The binder covers a surface of a DinB family protein from the Terrabacteria group where helices meet proline-rich loops. All structures and outcomes here come from computation, not experiment.

Target: MDEAGVRTVGDAFKTLFHELHDKLREQVRGLDQGTLNWRPLPKANSIAVLVTHSLGSEREMIRAVRSVASDRDRDSEFKVEAEAADLLGLLDQADRELDEHLAGLTVEDLTQDRPRKDQEPKPGLLWLISLRRCPSGAAPPALPLRRCPSGAAPPALRATSP

Starting binder: MSPRRRAYILNLLFYLSMGDPDDMSEEDYKDYLEILAEMFKKFMGVESAEELEEAAEEYLEDAREFFDLSDEEYEELKEDMEEDLEYLKKLFQ

In silico complex, binder last:
């Protein structure tokens, strides 16, 4: 893969992730704070937690592809209470960071193995495919989806998960 | 549609997109199924495996309309739901 191929891949993922983030914006926009922070069950997460946690997972994987250390505070994501403006701000920040990382992609980032804790290393391209892949029939928000390639484990549903 | 039902539909879609028996530990998938079962029970009145199938079909139609799913998107969501139903029914026996 040459530099032109890397740029084409970066542009494609940029477009797809922006589209997924836009779908998330549609789901969040117009929901009041009570609805966003409502837990349908004692063990379930609110929409605010689920969006925040999923963006934290996305950010951590993109940084792994780019070989940039993560300083993620995963536990704090499960404690979030937010209004729509807070979540829209997180999505705007995710777009900006994604744009920077994808613009800086190298052939090495895509073709060399990138480690993730407790998983077999995979080329960065396979991590990106797993992060962004959705079943086309599920049209869900920009969250990790069931039909991602192996190694795209869904975010843990429990705050105490290692 | 009430704000709480809208939140329920979105929350359930979120969980369906995350649960995968091939990418989770057996314990985590069991916890996921228990959350799904409790949502069907609490918000759709499901008390039996037969009622679960009817409730799943009702959810799929609600999600199709609410998210404006294409036919292809709807069929893929339906396949995901049907896979979980095989495990969920055991929780209602």
């Amino acid at each position: 893969m040459d530099e032109a191929g890397v740029r084409t891949v970066g542009d494609a993922f940029k477009t797809l992730f922006h589209e997924l983030h836009d779908k998330l914006r549609e789901q969040v926009r117009g929901l009041d704070q009570g609805t966003l922070n409502w837990r349908p069950l004692p063990k379930a997460n609110s929409i605010a937690v689920l969006v925040t946690h999923s963006l934290g997972s996305e950010r951590e994987m993109i940084r792994a592809v780019r070989s940039v250390a993560s300083d993620r505070d995963r536990d704090s994501e499960f404690k979030v209470e937010a209004e729509a403006a807070d979540l829209l701000g997180l999505l705007d920040q995710a777009d900006r960071e994604l744009d920077e990382h994808l613009a800086g992609l190298t052939v090495e980032d895509l073709t060399q193995d990138r480690p993730r804790k407790d998983q077999e290393p995979k080329p960065g391209l396979l991590w990106l495919i797993s992060l962004r892949r959705c079943p086309s029939g599920a049209a869900p928000p920009a969250l990790p989806l069931r039909r991602c390639p192996s190694g795209a484990a869904p975010p843990a549903l429990r705050a105490t998960s290692p | 549609m009430s704000p709480r039902r809208r939140a329920y539909i979105l929350n359930l879609l979120f969980y369906l997109s995350m649960g995968d028996p091939d990418d989770m530990s057996e314990e985590d998938y069991k916890d996921y199924l228990e959350i799904l079962a409790e949502m069907f029970k609490k918000f759709m009145g499901v008390e039996s495996a037969e009622e679960l199938e009817e409730a799943a079909e009702e959810y799929l139609e609600d999600a199709r309309e609410f998210f404006d799913l294409s036919d292809e998107e709807y069929e893929e969501l339906k396949e995901d739901m049907e896979e979980d139903l095989e495990y969920l029914k055991k929780l209602f026996q």

The binder's first helix lies across the target's Trp38, Ile47 and Leu50, and its second meets the target's Pro40 and Leu41.

## Variant 1: D23S, E73Q

The binder's Asp23 grazes the target's Cys148, Ser150 and Gly151, and its Glu73 brushes the target's Lys23. Replacing both is predicted to leave binding about the same, and neither replacement is kept. In a shifted pose, Ser23 rests on the target's Pro149 and Gln73 skims its Pro141, apparently trading one set of peripheral contacts for another.

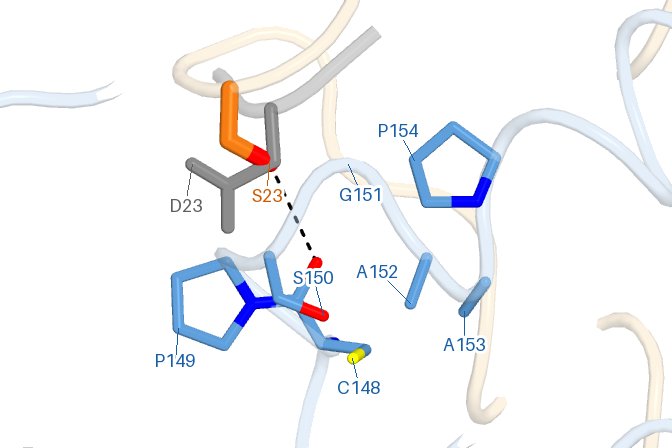
D23S near target residues Cys148 to Pro154, with the old side chain gray, the new one orange and the target blue. Only one of the repeated predictions is pictured each time, with dashes for its possible hydrogen bonds; the text counts only contacts that most of the models share.

## Variant 2: D31Y, Y32R, F67H, E73Q

The binder's Tyr32 and Phe67 lean on the target's Leu157 and Gln27, while Asp31 has no steady partner and Glu73 only a faint one. Basically, these replacements push predicted binding downward. No reliable pose emerges. Making two aromatic contacts more polar may be the cost, but the four changes cannot be separated.

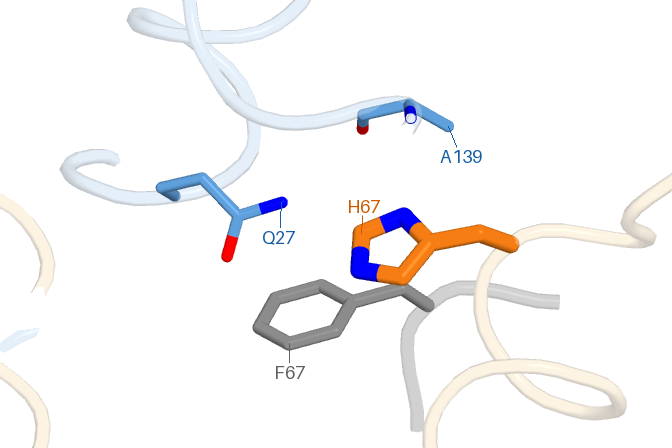
F67H overlaid on the earlier pose, near the target's Gln27 and Ala139.

## Variant 3: D23K, F67S

This pair reverses the charge of the binder's peripheral Asp23 and removes the ring that Phe67 sets against the target's Gln27. It appears to impair predicted binding severely, leaving the binder's placement uncertain. Serine may be too small and polar to stand in for that ring.

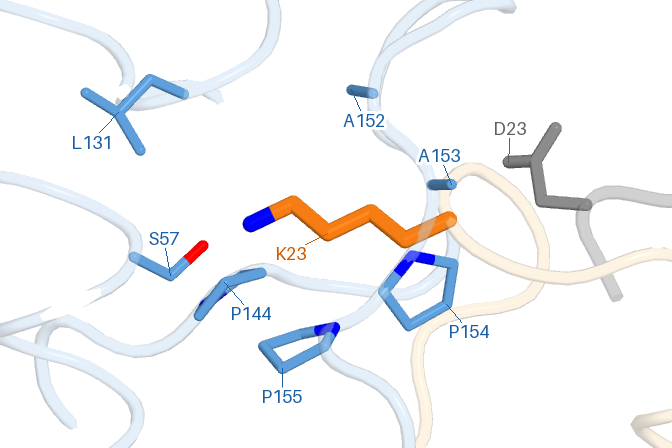
D23K overlaid on the earlier pose, near the target's Pro144 and Ala152 to Pro155.

## Variant 4: L10T, K42M

The binder's Leu10 sits against the target's Gln27 and Ile47, while Lys42 touches the target's Leu41 and hydrogen-bonds to its Pro40 backbone. The replacements make the binder bind much worse in the model, with no dependable pose. Threonine offers less nonpolar surface and methionine cannot donate that bond, so either could be responsible.

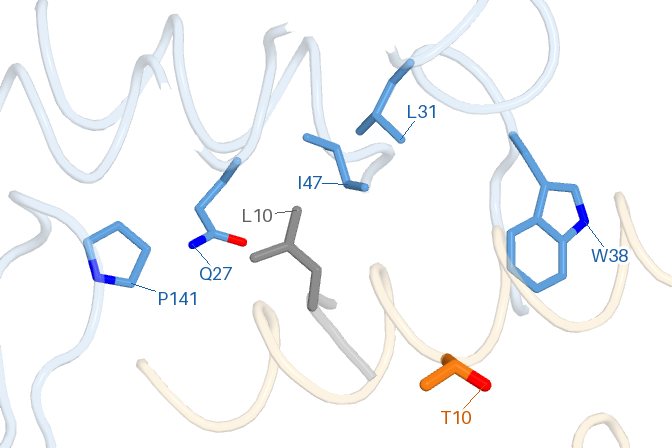
L10T overlaid on the earlier pose, near the target's Gln27, Trp38 and Ile47.

## Variant 5: F14I, D31S

The binder's Phe14 lies against the target's Leu50, and Asp31 has no regular contact. Basically, this pair lowers predicted binding. The complex is too uncertain to read, though isoleucine plausibly lacks the ring's reach.

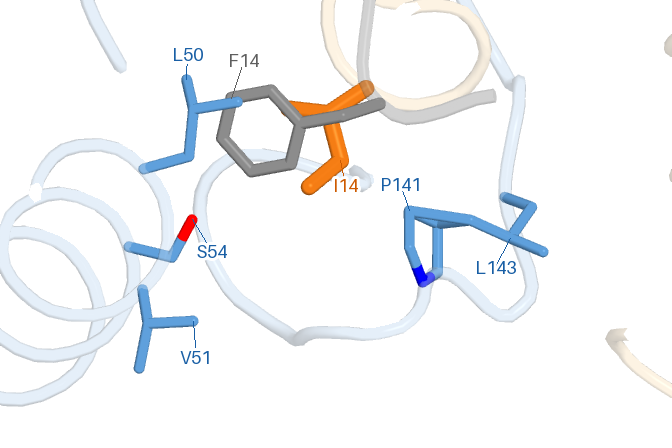
F14I beside the target's Leu50, Val51 and Ser54.

## Variant 6: F67H, L69R, Y74N, L77N

Of these binder residues, only Phe67 steadily touches the target, at Gln27. The set appears to impair modelled binding and yields no trustworthy pose. Besides altering that contact, swapping three hydrophobic residues for polar ones might loosen the binder's own fold.

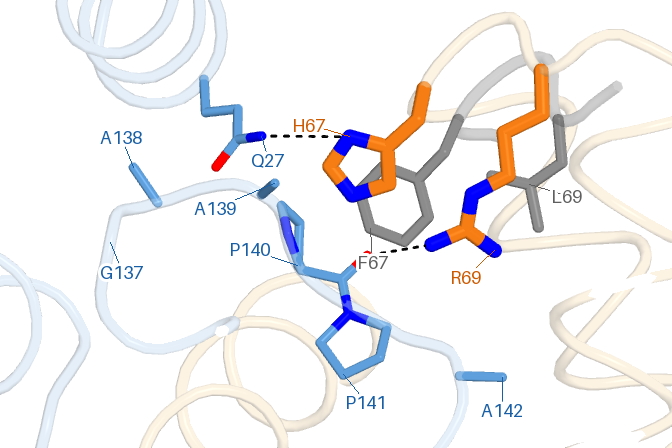
F67H and L69R near the target's Gln27 and Gly137 to Ala142.

## Variant 7: S17N, D68N

The binder's Ser17 skims the target's Pro140 and Pro144 to Arg146, while Asp68 has no stable partner. These replacements are predicted to make it bind better, and this becomes the best design so far.

The pose shifts. Asn17 settles against the target's Arg146 and forms a backbone-to-backbone hydrogen bond with its Arg147, which the binder's Asp20 now touches too. Asn68 remains unengaged. A closer fit to this loop is the likely gain, although removing the charge at 68 may contribute.

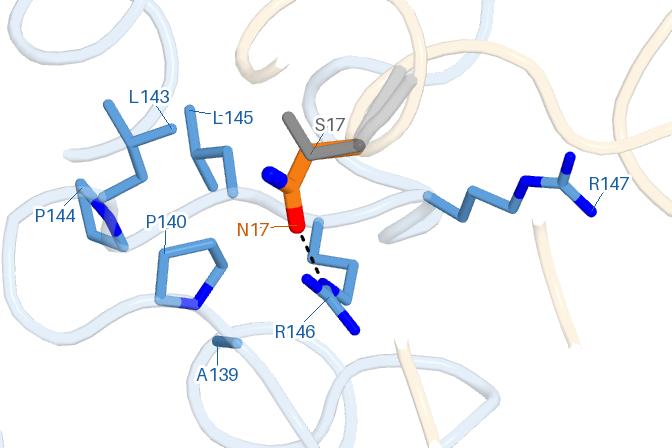
S17N beside the target's Leu143 to Arg147.

## Variant 8: L13K, F43H

In the best design so far, Leu13 contacts the target's Leu143, and Phe43 its Trp38 and Pro40. Basically, the pair sends predicted binding sharply downward, with no clear docking position. Both replacements put polar groups into nonpolar contacts, and this variant cannot tell their effects apart.

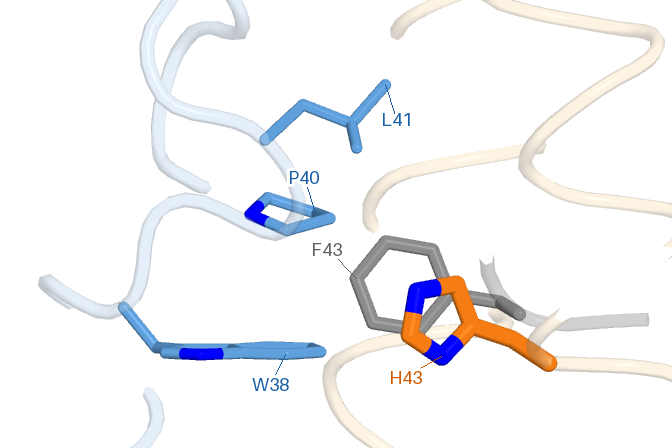
F43H beside the target's Trp38, Pro40 and Leu41.

## Variant 9: Y8D, L13F

The binder's Tyr8 rests against the target's Trp38, and Leu13 against its Leu143. These replacements appear to impair computed binding badly, and the pose is unresolved. Aspartate is probably a poor neighbour for the tryptophan ring, though the added bulk at 13 could also interfere.

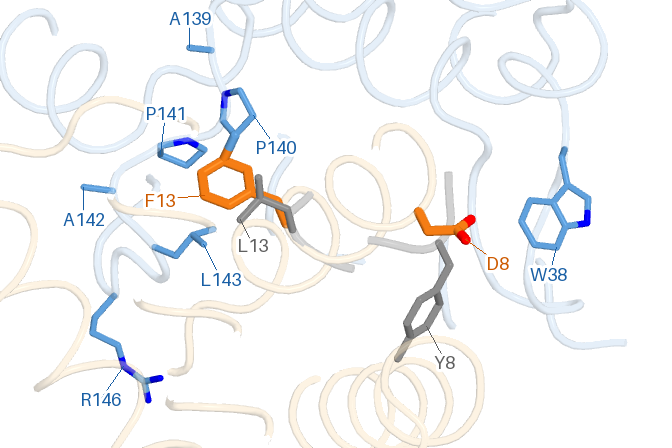
L13F and Y8D with the target's Trp38 and Ala139 to Leu143.

## Variant 10: N11I, L13K, D62E, F67L

The binder's Asn11 touches the target's Pro40 and hydrogen-bonds to its Asn45 backbone. Leu13 and Phe67 meet the target's Leu143 and Gln27, and Asp62 has no steady contact. Together the replacements make the binder bind far better in the model, so all four enter the best design so far.

In the shifted pose, Ile11 nestles among the target's Trp38, Pro40, Ile47 and Leu50, and the Leu67 backbone hydrogen-bonds to the target's Lys23. Lys13 and Glu62 have no steady partners, and contacts with the target's Arg147 and Leu157 are lost. Filling a hydrophobic patch with isoleucine is the most plausible gain, though it is never tested alone. Since Lys13 is tolerated here, F43H becomes the likelier culprit in variant 8.

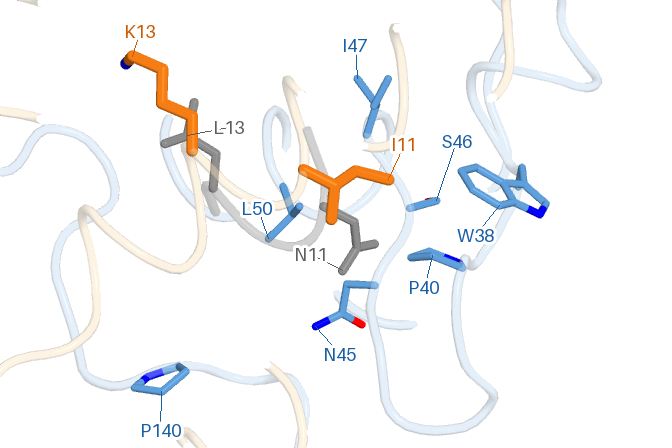
N11I and L13K with the target's Trp38, Pro40, Ile47 and Leu50.

## Variant 11: Y8F, F14L

The binder's Tyr8 still meets the target's Trp38, and Phe14 now spans its Leu24, Leu50 and Val51. Basically, this pair drives predicted binding steeply downward. Phe8 keeps the tryptophan contact, but Leu14 reaches only Leu50. The pose shifts, and despite new contacts elsewhere, the binder's Tyr15 loses a hydrogen bond to the target's Asn45. As with isoleucine earlier, the smaller side chain at 14 probably underfills its site.

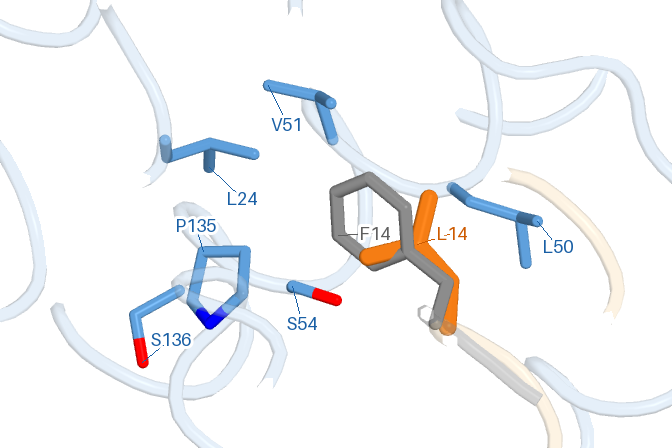
F14L beside the target's Leu24, Leu50 and Val51.

## Variant 12: F14Q, M18I

These replacements affect the binder's Phe14, on that same nonpolar patch, and Met18, which touches the target's Ser136. They appear to impair predicted binding greatly, and no firm pose results. A polar amide would suit the patch poorly, although branching at 18 may also matter.

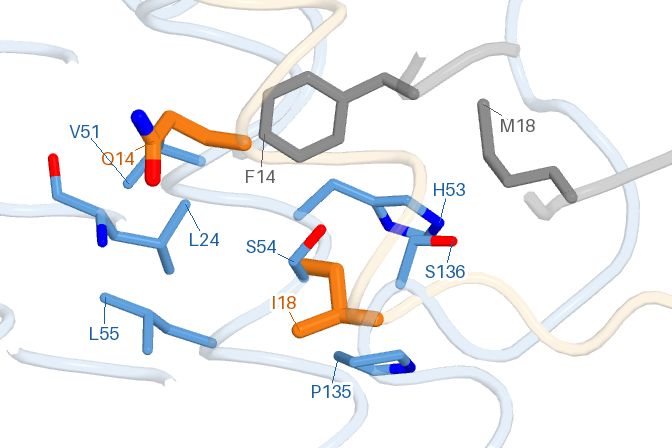
M18I and F14Q overlaid on the earlier pose, near the target's Leu24, Val51 and Ser136.

## Variant 13: Y15M, D28Q

The binder's Tyr15 touches the target's Ala44 and Pro140 and hydrogen-bonds to both the backbone and side chain of its Asn45. Asp28 has no lasting contact. The pair makes the binder bind much worse by prediction. It docks differently, with neither new residue engaged, suggesting that the tyrosine's ring and hydroxyl help fix its orientation.

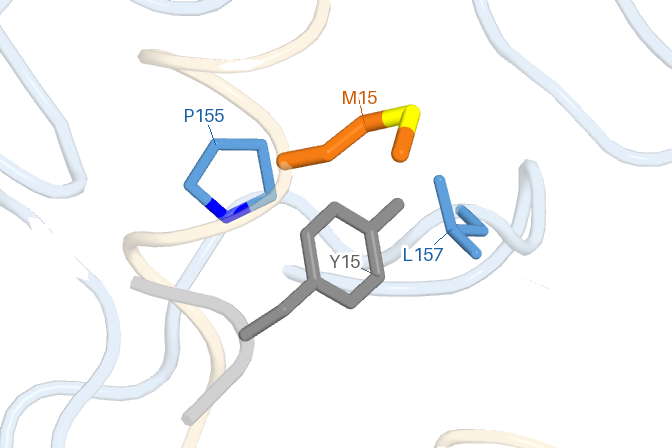
Y15M with the old binder overlaid on the new pose, near the target's Pro155 and Leu157.

## Variant 14: R6I, N68Q

The binder's Arg6 only brushes the target's Glu26, Gln27 and Leu31. Asn68 now hydrogen-bonds to the target's Glu26 and, through its own backbone, to Lys23. Basically, the replacements pull predicted binding far down, leaving no credible pose. The longer glutamine may misplace the amide, and isoleucine removes a positive charge near the target's Glu26.

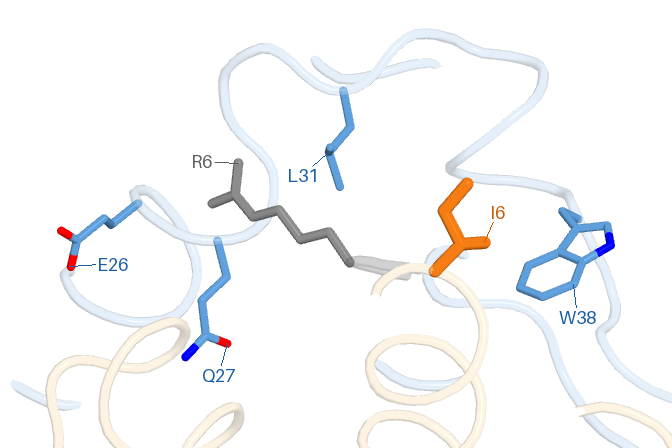
R6I overlaid on the earlier pose, near the target's Glu26, Gln27 and Leu31.

## Variant 15: D31E, L67Y, L69Y, E76R

The binder's Leu67 backbone bonds to the target's Lys23, which Leu69 grazes. Glu76 skims the target's Arg132, and Asp31 lacks a steady partner. The set appears to impair modelled binding heavily.

Yet Glu31 forms a salt bridge with the target's Lys43, and the two tyrosines hydrogen-bond to its Arg132, Arg133 and Ser136, while Arg76 is unengaged. The shifted pose sacrifices the binder's Glu73 salt bridge to the target's Lys23 and a Tyr15 bond to its Asn45. Those may matter more, but the contacts do not fully explain so large a drop.

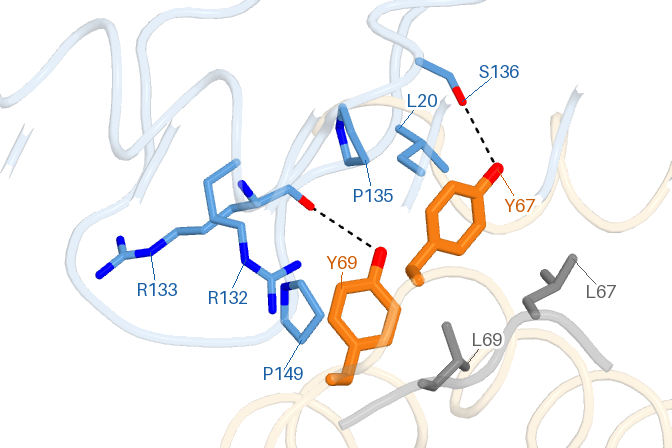
L67Y and L69Y with the old binder overlaid on the new pose, near the target's Arg132, Arg133 and Ser136.

## Variant 16: Y8A, E38R, L67M, E76F

The binder's Tyr8, Glu38 and Leu67 engage the target's Trp38, Leu41 and Lys23 respectively, and Glu76 lightly touches its Arg132. Replacing them makes predicted binding much worse, with the placement left undefined. Stripping a ring away from the tryptophan is one plausible cause among four.

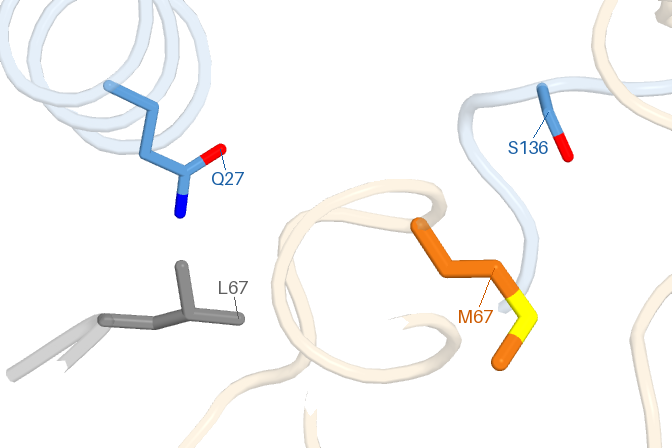
L67M overlaid on the earlier pose, near the target's Gln27 and Ser136.

## Variant 17: A7L, Y32Q

The binder's Ala7 sits against the target's Trp38, and Tyr32 against its Pro140. Basically, this pair pushes predicted binding strongly downward. In a different pose, Leu7 merely grazes the target's Thr35 and Gln32 finds no regular partner. Leucine may crowd the tryptophan, while glutamine gives up a ring against proline.

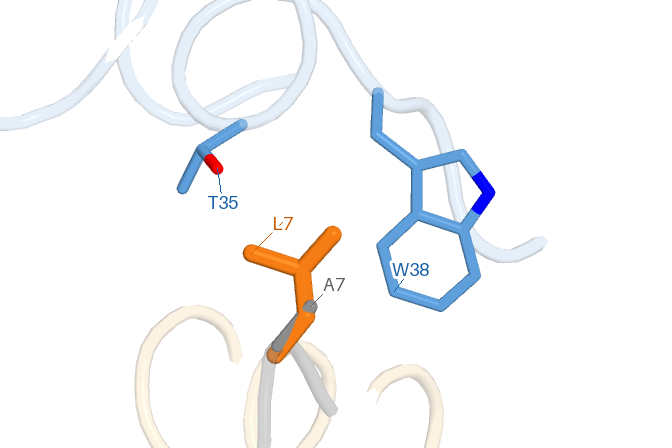
A7L with the old binder overlaid on the new pose, near the target's Thr35 and Trp38.

## What the target wants

The best design overall is variant 10, carrying N11I, L13K, S17N, D62E, F67L and D68N. It is predicted to bind far better than the starting binder, with a confidently modelled interface.

Final binder: MSPRRRAYILILKFYLNMGDPDDMSEEDYKDYLEILAEMFKKFMGVESAEELEEAAEEYLEEAREFLNLSDEEYEELKEDMEEDLEYLKKLFQ

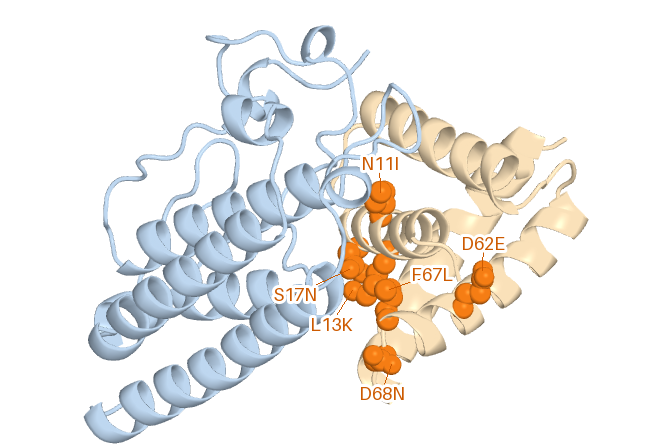
The final complex, with the target pale blue, the binder pale orange and the replaced side chains as orange spheres.

The predictions favor a nonpolar face on the binder's first helix: leucine at 10, isoleucine at 11 and a full phenylalanine ring at 14, covering the target's Leu24, Pro40, Ile47, Leu50 and Val51. Around the target's Trp38, they favor a small residue at binder position 7 and aromatic rings at 8 and 43. The binder's Tyr15 and Tyr32 both meet the target's Pro140.

Polar contacts border this core: the binder's Tyr15 bonds to the target's Asn45, Lys42 to its Pro40 backbone, Asn68 to its Glu26 and Glu73 to its Lys23. Because replacements always came in groups, each preference remains an inference. The predictions argue against shrinking the aromatic anchors, putting polar groups into the core, crowding the tryptophan, or gaining peripheral contacts at the expense of these bonds.